Interviewer: The target is an XRE family transcriptional regulator, or possibly one domain of it: MFLRSDVFHRLLHNKQMTLLDFMKEAHCSPLTLVKALSGKDVVQSSTRFRWAQALGCSVMDIFVTRWK

The starting nanobody, numbered sequentially along its chain: EVQLVESGGGLVQAGDSLRLSCTASGRLSSDRLTAWFRQAPGKEREFVSVIFFEVLKTDYADSVRGRFSISADSAKNTVYLQMNSLKPEDTAVYYCAVFQSEPLRGSGEPPLIIHWGQGTQVTVSS

Backbone model:
């Protein structure tokens, strides 16, 4: 699934989280973060779940089955 | 508003080293990350390496891990890519990119903007 960048950034802003804060909370690597932000498929369901938990939302709030 | 200038590309022999530079200017966030990408003829642009500028946390694509090293000089707003043990398959145009949130003007939703450099050619002959 692909990151909804607009929703992701809105949630970060609402929680006053930096990209670094998010990476620590979601336990993701810089590589995983850059790939998602650049429009690559986030294949691992566990990764999508951790991102949603870190933002206090559902997976379907921030991920979509297709980009664009 | 943000400008990126890449330099340091050139023609080298297999096994040689080369150091690329990416200097950023304009409105730079302290929460920014800088990444290197590369694009060989007829191929899609691929990720190479990334650094979180202020905390110097780094990561690499598997194809370059152990050969390439990314670093930063915060005083110069410059990110470097040290490329060692170069191979012909490393031949590409190398791009730096800055990922940061932009301040919104009158909106509560700051966009993430990806700023790209012009690219610098690296050619590795066998």
């Amino acid at each position: 699934m692909f990151l909804r960048s607009d929703v992701f950034h809105r949630l970060l802003h609402n929680k006053q989280m930096t990209l670094l804060d998010f990476m620590k909370e979601a336990h993701c690597s810089p590589l995983t973060l850059v790939k998602a932000l650049s429009g690559k498929d986030v294949v691992q369901s566990s990764t999508r779940f951790r991102w949603a938990q870190a933002l206090g939302c559902s997976v379907m709030d921030i991920f979509v089955t297709r980009w664009k | 508003e943000v400008q990126l200038v890449e330099s340091g590309g050139g023609l080298v022999q297999a096994g040689d080293s080369l150091r690329l530079s990416c200097t950023a200017s304009g409105r730079l966030s302290s929460d920014r990350l800088t990444a290197w990408f590369r694009q060989a003829p007829g191929k899609e642009r691929e990720f190479v390496s990334v650094i979180f500028f202020e905390v110097l946390k780094t990561d690499y694509a598997d194809s370059v891990r152990g050969r390439f090293s990314i670093s930063a000089d915060s005083a110069k707003n410059t990110v470097y890519l040290q490329m060692n043990s170069l191979k012909p398959e490393d031949t590409a145009v190398y791009y730096c990119a800055v990922f940061q949130s932009e301040p919104l003007r009158g909106s509560g939703e700051p966009p993430l903007i990806i700023h790209w450099g012009q690219g610098t050619q690296v050619t590795v002959s066998s």

Designer: All structures and binding outcomes here are predictions, with no measurements behind them.

Interviewer: The first trial combines D59M and L112Y. The binder's Asp59, in CDR2, touches target Pro30 and hydrogen-bonds to Leu31's backbone; Leu112, in CDR3, contacts target His9 and Leu37. What happens to the complex's strength?

Designer: It is predicted to weaken, and no reliable binding arrangement emerges. Methionine cannot make that hydrogen bond and tyrosine may crowd its site, but either could be responsible.

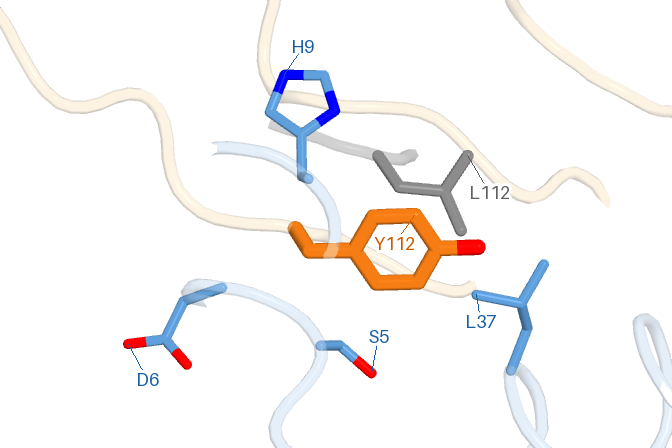
L112Y near target His9 and Leu37, with the old side chain gray, the new one orange and target residues blue. Dashes in these pictures mark polar contacts in a single prediction; the text follows the consensus of the predictions, so the two can differ.

Interviewer: Next come V50P, F52W and T58L in CDR2. Val50 contacts target Pro30 and Val34, Phe52 contacts target Leu19, Met23, Pro30 and Leu33, and Thr58 grazes Pro30. Is this worth synthesizing for tighter binding?

Designer: No, it is predicted to bind worse, and its placement is uncertain. Proline might distort the strand, or tryptophan might be too bulky.

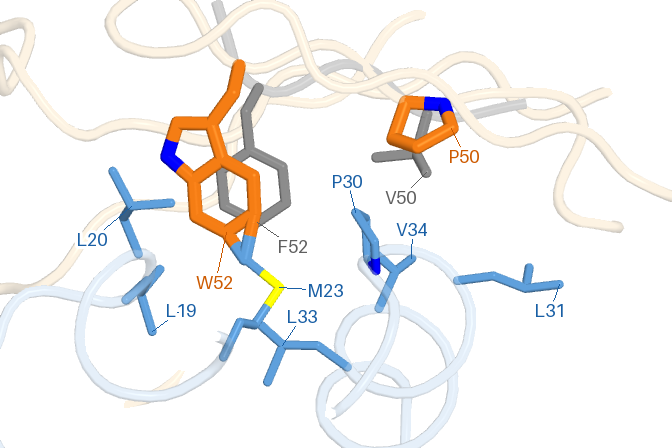
F52W and V50P near target Met23, Pro30 and Val34.

Interviewer: L104S and P111S change CDR3 residues with no consistent hold on the target. How does that stack up against the running best?

Designer: Ahead in the prediction, so both mutations stay. Ser111 just brushes target His9, Ser104 makes no lasting contact, and binder Glu109 stops packing against target Arg10. These contacts don't explain the gain.

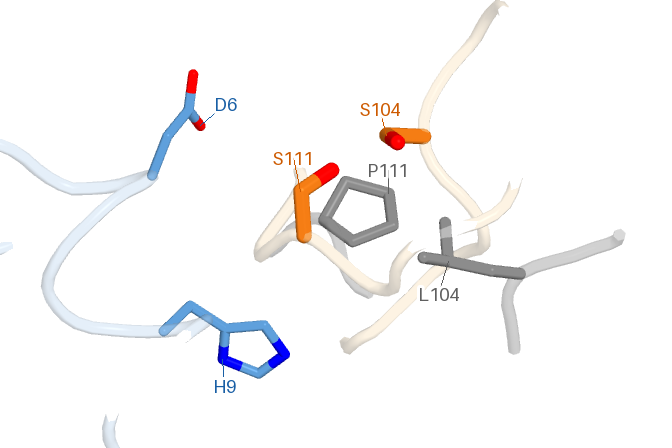
P111S and L104S, with target Asp6 and His9.

Interviewer: Now V50L, K57I and F99N. Val50 rests on target Pro30 and Val34, Lys57 on Met23 and Pro30, and CDR3's Phe99 on Leu37. Is binding impaired?

Designer: Yes, severely, by prediction, with no dependable model of the complex. Asparagine may suit the nonpolar Leu37 poorly, or leucine may overfill position 50.

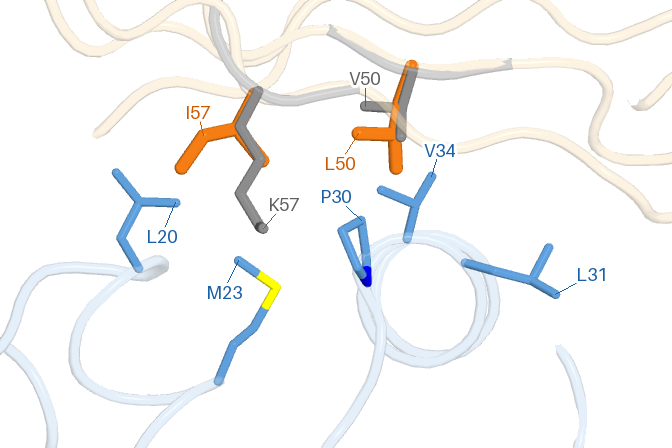
V50L and K57I laid onto the earlier design's pose, near target Met23, Pro30 and Val34.

Interviewer: In CDR3, Ile114 only grazes target Leu37. What does I114T do to the complex?

Designer: It weakens it in the model. Thr114 has no stable contact. Binder Leu33 trades target Val34 for Leu19, while binder Asp31 gains contact with Thr18 and a hydrogen bond to Leu19's backbone. Even light nonpolar contact at 114 may help seat the loop.

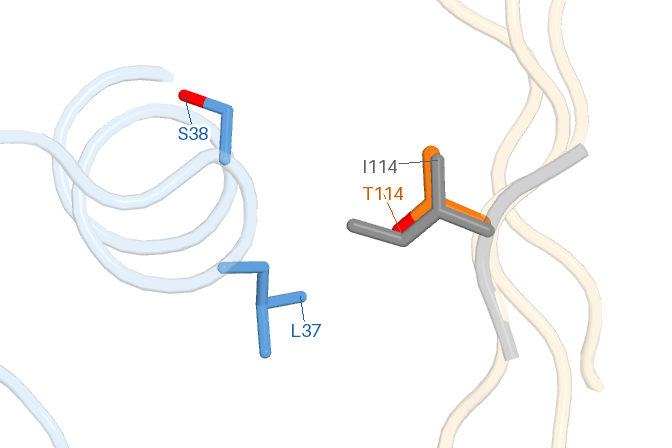
I114T beside target Leu37 and Ser38.

Interviewer: Take F52V with L112N. Phe52 now lies against target Leu20, Met23 and Pro30, and Leu112 against His9 and Leu37. Is this one worth making?

Designer: Yes, predicted binding is far better, and it becomes the running best. Val52 keeps Met23 and Pro30, Asn112 disengages, and the binder shifts. Its Asp31 hydrogen-bonds to target Thr18 and its Leu33 reaches Leu19, while its Asp59 and Ser101 lose hydrogen bonds to Leu31 and His9. Less bulk may allow better seating, though neither mutation can be credited alone.

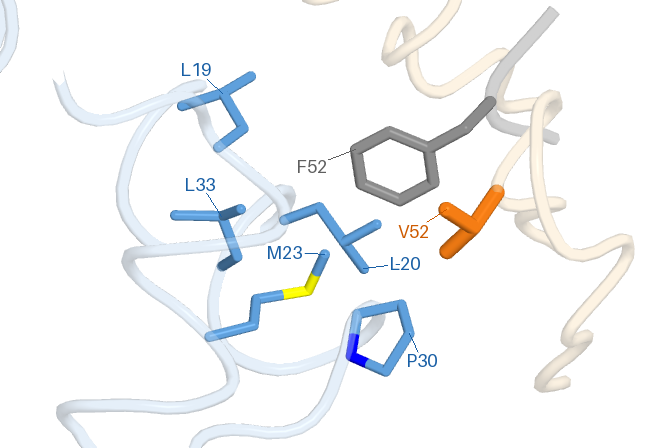
F52V near target Leu20, Met23 and Pro30.

Interviewer: Val50 still sits on target Pro30 and Val34. How does V50Y compare with the running best?

Designer: Far behind in predicted binding. Tyr50 keeps Pro30 but swaps Val34 for Leu31. Binder Leu33 loses target Met23, and framework Arg45 and Phe47 lose target Lys40 and Lys35. The ring probably wedges the surfaces apart.

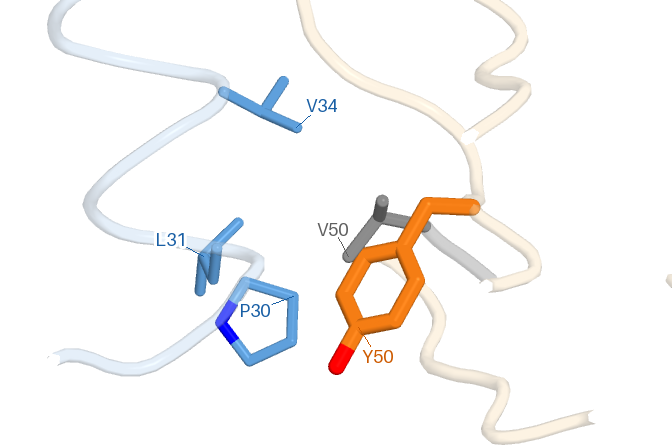
V50Y with target Pro30, Leu31 and Val34.

Interviewer: Consider V50I, F99L and I113L. Val50 touches target Pro30 and Val34, Phe99 touches Val34 and Leu37, and CDR3's Ile113 touches Phe8 and Leu37. Does binding suffer?

Designer: Yes, the predicted loss is large. Leu99 keeps its partners and Leu113 adds His9, but Ile50 and binder Leu33 both lose Val34. The same framework contacts disappear as with V50Y, which suggests, without proving, that position 50 has little spare room.

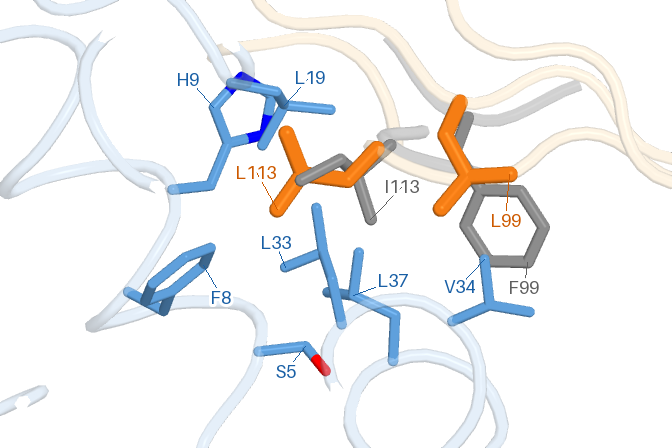
I113L and F99L near target Phe8, His9, Val34 and Leu37.

Interviewer: Asp31, in CDR1, packs against and hydrogen-bonds to target Thr18. How does D31S affect the complex's strength?

Designer: It is predicted to strengthen it, and is carried forward. Ser31 gives up the hydrogen bond but touches both Thr18 and Leu20. A small, uncharged side chain probably sits more easily beside that leucine.

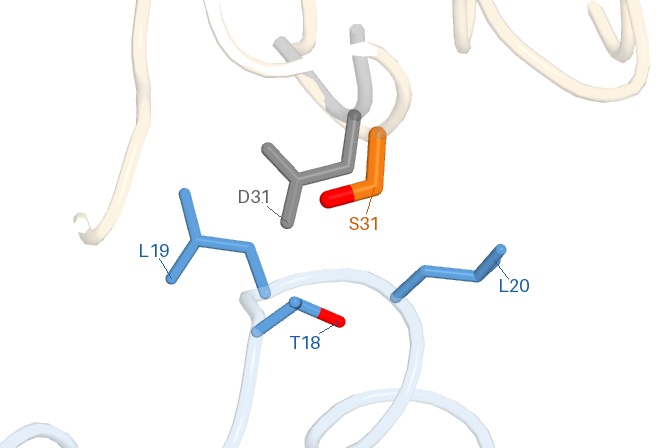
D31S beside target Thr18, Leu19 and Leu20.

Interviewer: Then E102F and I114L, in CDR3. Glu102 skims target His13, and Ile114 now packs against Leu37. Would you synthesize it for tighter binding?

Designer: Probably not; computed binding looks unchanged, so neither is kept. Phe102's backbone hydrogen-bonds to His13 and binder Ile113 gains target Leu19, but Leu114 only brushes Leu37 and Ser38. Gains and losses may cancel.

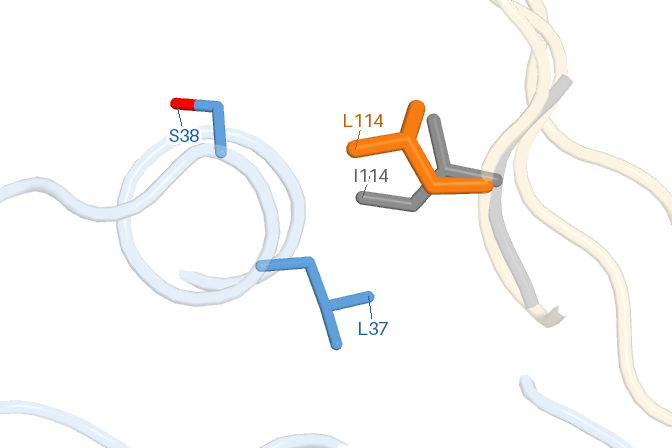
I114L beside target Leu37 and Ser38.

Interviewer: Now S101V, E102L and I113L. Ser101 contacts target Leu19, Glu102 skims His13, and Ile113 contacts Phe8, His9 and Leu37. Where does this variant stand?

Designer: Ahead, by prediction, making it the running best. Val101 nestles among His9, Leu12, His13 and Leu19; Leu113 exchanges Phe8 for Leu19; Leu102 stays marginal. Filling that largely nonpolar hollow with valine is a plausible reason, although three mutations arrive together.

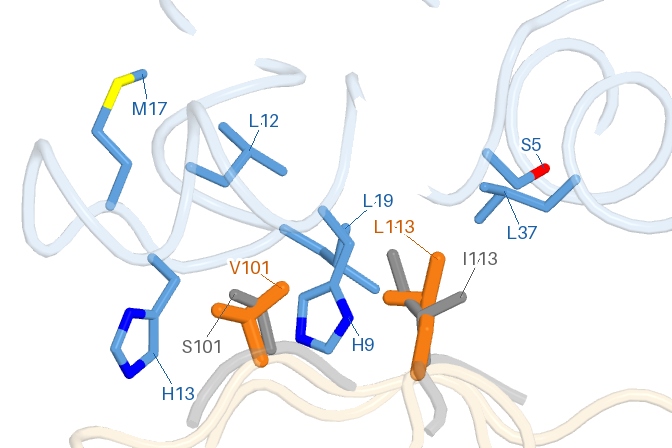
S101V and I113L among target His9, Leu12, His13, Leu19 and Leu37.

Interviewer: With Val101 against target His9, Leu12, His13 and Leu19, is binding impaired by V101I?

Designer: No, it's preserved in the model. Isoleucine touches the same residues, so the extra carbon seems tolerated without adding anything. Valine stays.

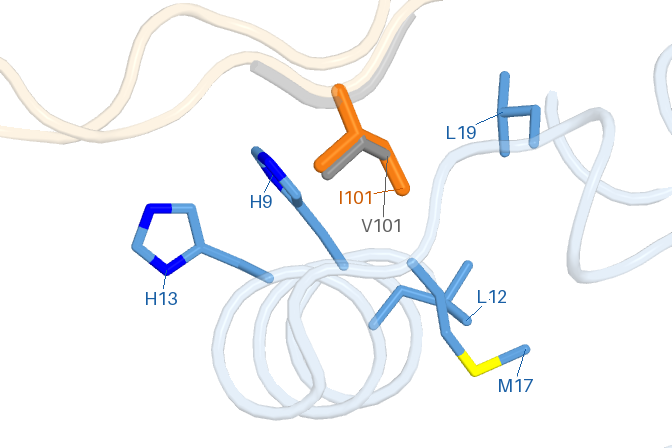
V101I among target His9, Leu12, His13 and Leu19.

Interviewer: Next are V52L, S104L and L113Y. Val52 contacts target Met23 and Pro30, Ser104 now hydrogen-bonds to His13 through backbone and side chain, and Leu113 contacts His9, Leu19 and Leu37. What do they do to the complex?

Designer: They weaken it greatly in the prediction. Leu52 trades Pro30 for Leu20, Leu104 touches His13 without hydrogen bonds, and Tyr113 retains only His9. Each larger side chain gives something up, so any could contribute.

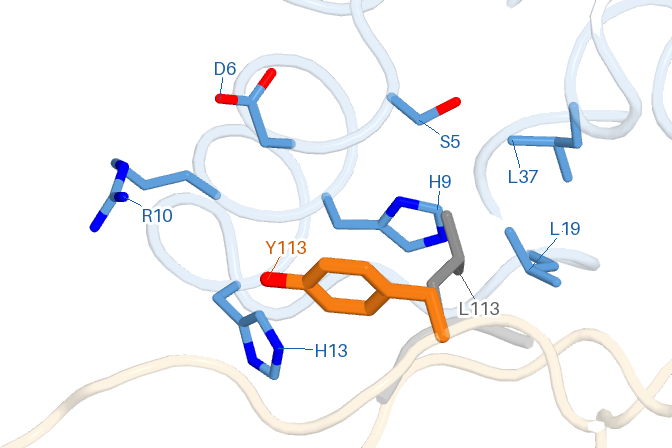
L113Y near target His9, Leu19 and Leu37.

Interviewer: Ser31 touches target Leu20, and Val50 touches Pro30 and Val34. Is S31M with V50F worth synthesizing?

Designer: No, it is expected to bind far worse, and the model cannot place it reliably. A ring at 50 probably crowds the interface, as tyrosine seems to, though methionine's share is unknown.

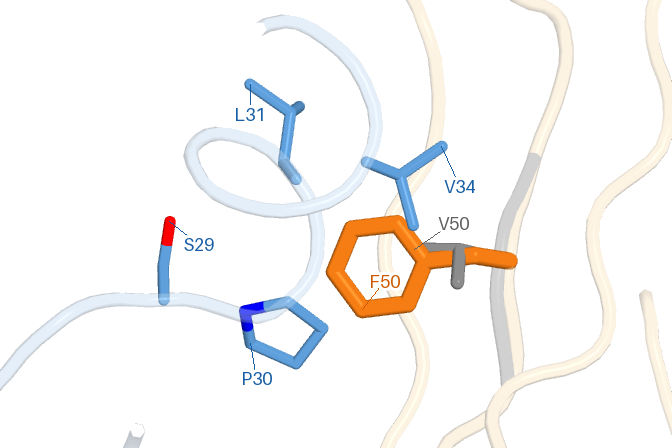
V50F laid onto the earlier design's pose, near target Pro30, Leu31 and Val34.

Interviewer: What about L33G and F99S? The binder's Leu33, in CDR1, spans target Leu19, Met23, Pro30 and Val34, while Phe99 covers Val34 and Leu37. How does this compare with the running best?

Designer: Far behind in predicted binding, with no trustworthy arrangement. Removing both side chains likely leaves much of the target's hydrophobic face uncovered.

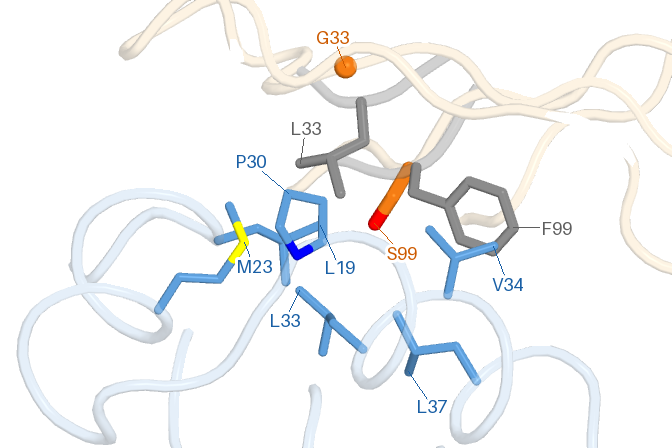
L33G and F99S laid onto the earlier design's pose, near target Leu19, Met23, Val34 and Leu37.

Interviewer: V101Q replaces the valine lying against target His9, Leu12, His13 and Leu19. Is binding impaired?

Designer: Yes, sharply, in the prediction. Gln101 hydrogen-bonds to His9 but otherwise keeps only Leu12. Binder Ser104 loses its bonds to His13, and Ser31 leaves target Leu20. A longer, polar side chain apparently fits badly where valine and isoleucine both work.

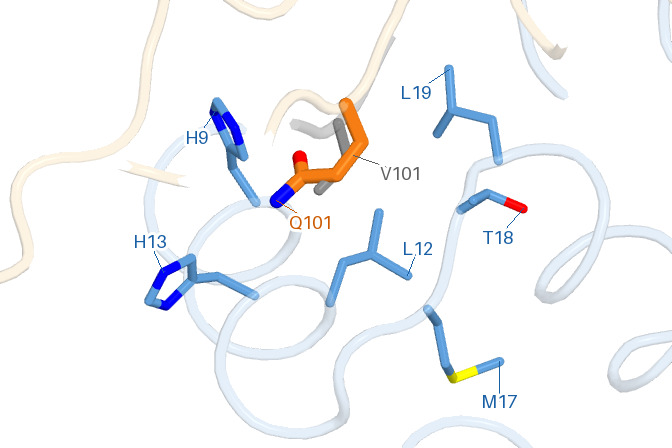
V101Q near target His9, Leu12, His13 and Leu19.

Interviewer: Which design comes out best overall?

Designer: The one carrying D31S, F52V, S101V, E102L, L104S, P111S, L112N and I113L. It is predicted to bind far better than the start, with a confidently modelled interface: EVQLVESGGGLVQAGDSLRLSCTASGRLSSSRLTAWFRQAPGKEREFVSVIVFEVLKTDYADSVRGRFSISADSAKNTVYLQMNSLKPEDTAVYYCAVFQVLPSRGSGEPSNLIHWGQGTQVTVSS

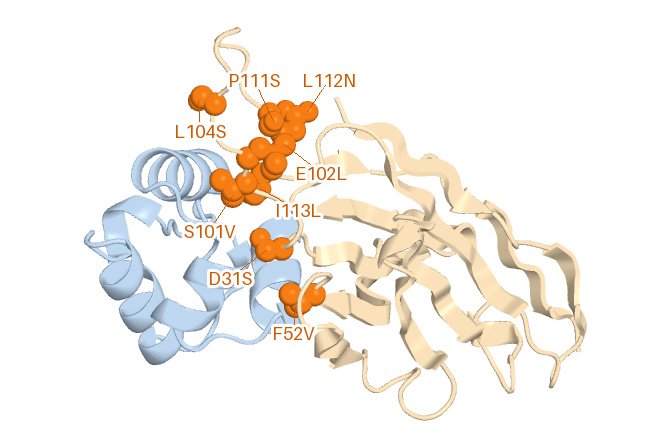
The whole final complex, target pale blue and binder pale orange, with side chains that differ from the start as orange spheres.

Interviewer: So what does this target want from a binder?

Designer: The predictions favor close-fitting nonpolar side chains across its helical face. Binder Leu33, Val50 and Val52 cover the patch around target Met23, Pro30 and Val34, with framework Phe47 alongside. Phe99, Leu113 and Ile114 gather around target Leu37, and valine or isoleucine at 101 fills the hollow between His9, Leu12, His13 and Leu19.

At the edges, they favor serine at binder position 31, and the best model has Ser104 hydrogen-bonding to target His13 and framework Glu44 forming a salt bridge with target Lys40.

They argue against tyrosine at 50, glutamine at 101 and threonine at 114. Less certainly, since these mutations come in combinations, they discourage other replacements at 50, larger residues at 52, tyrosine at 113, and stripping the hydrophobic side chains from 33 and 99.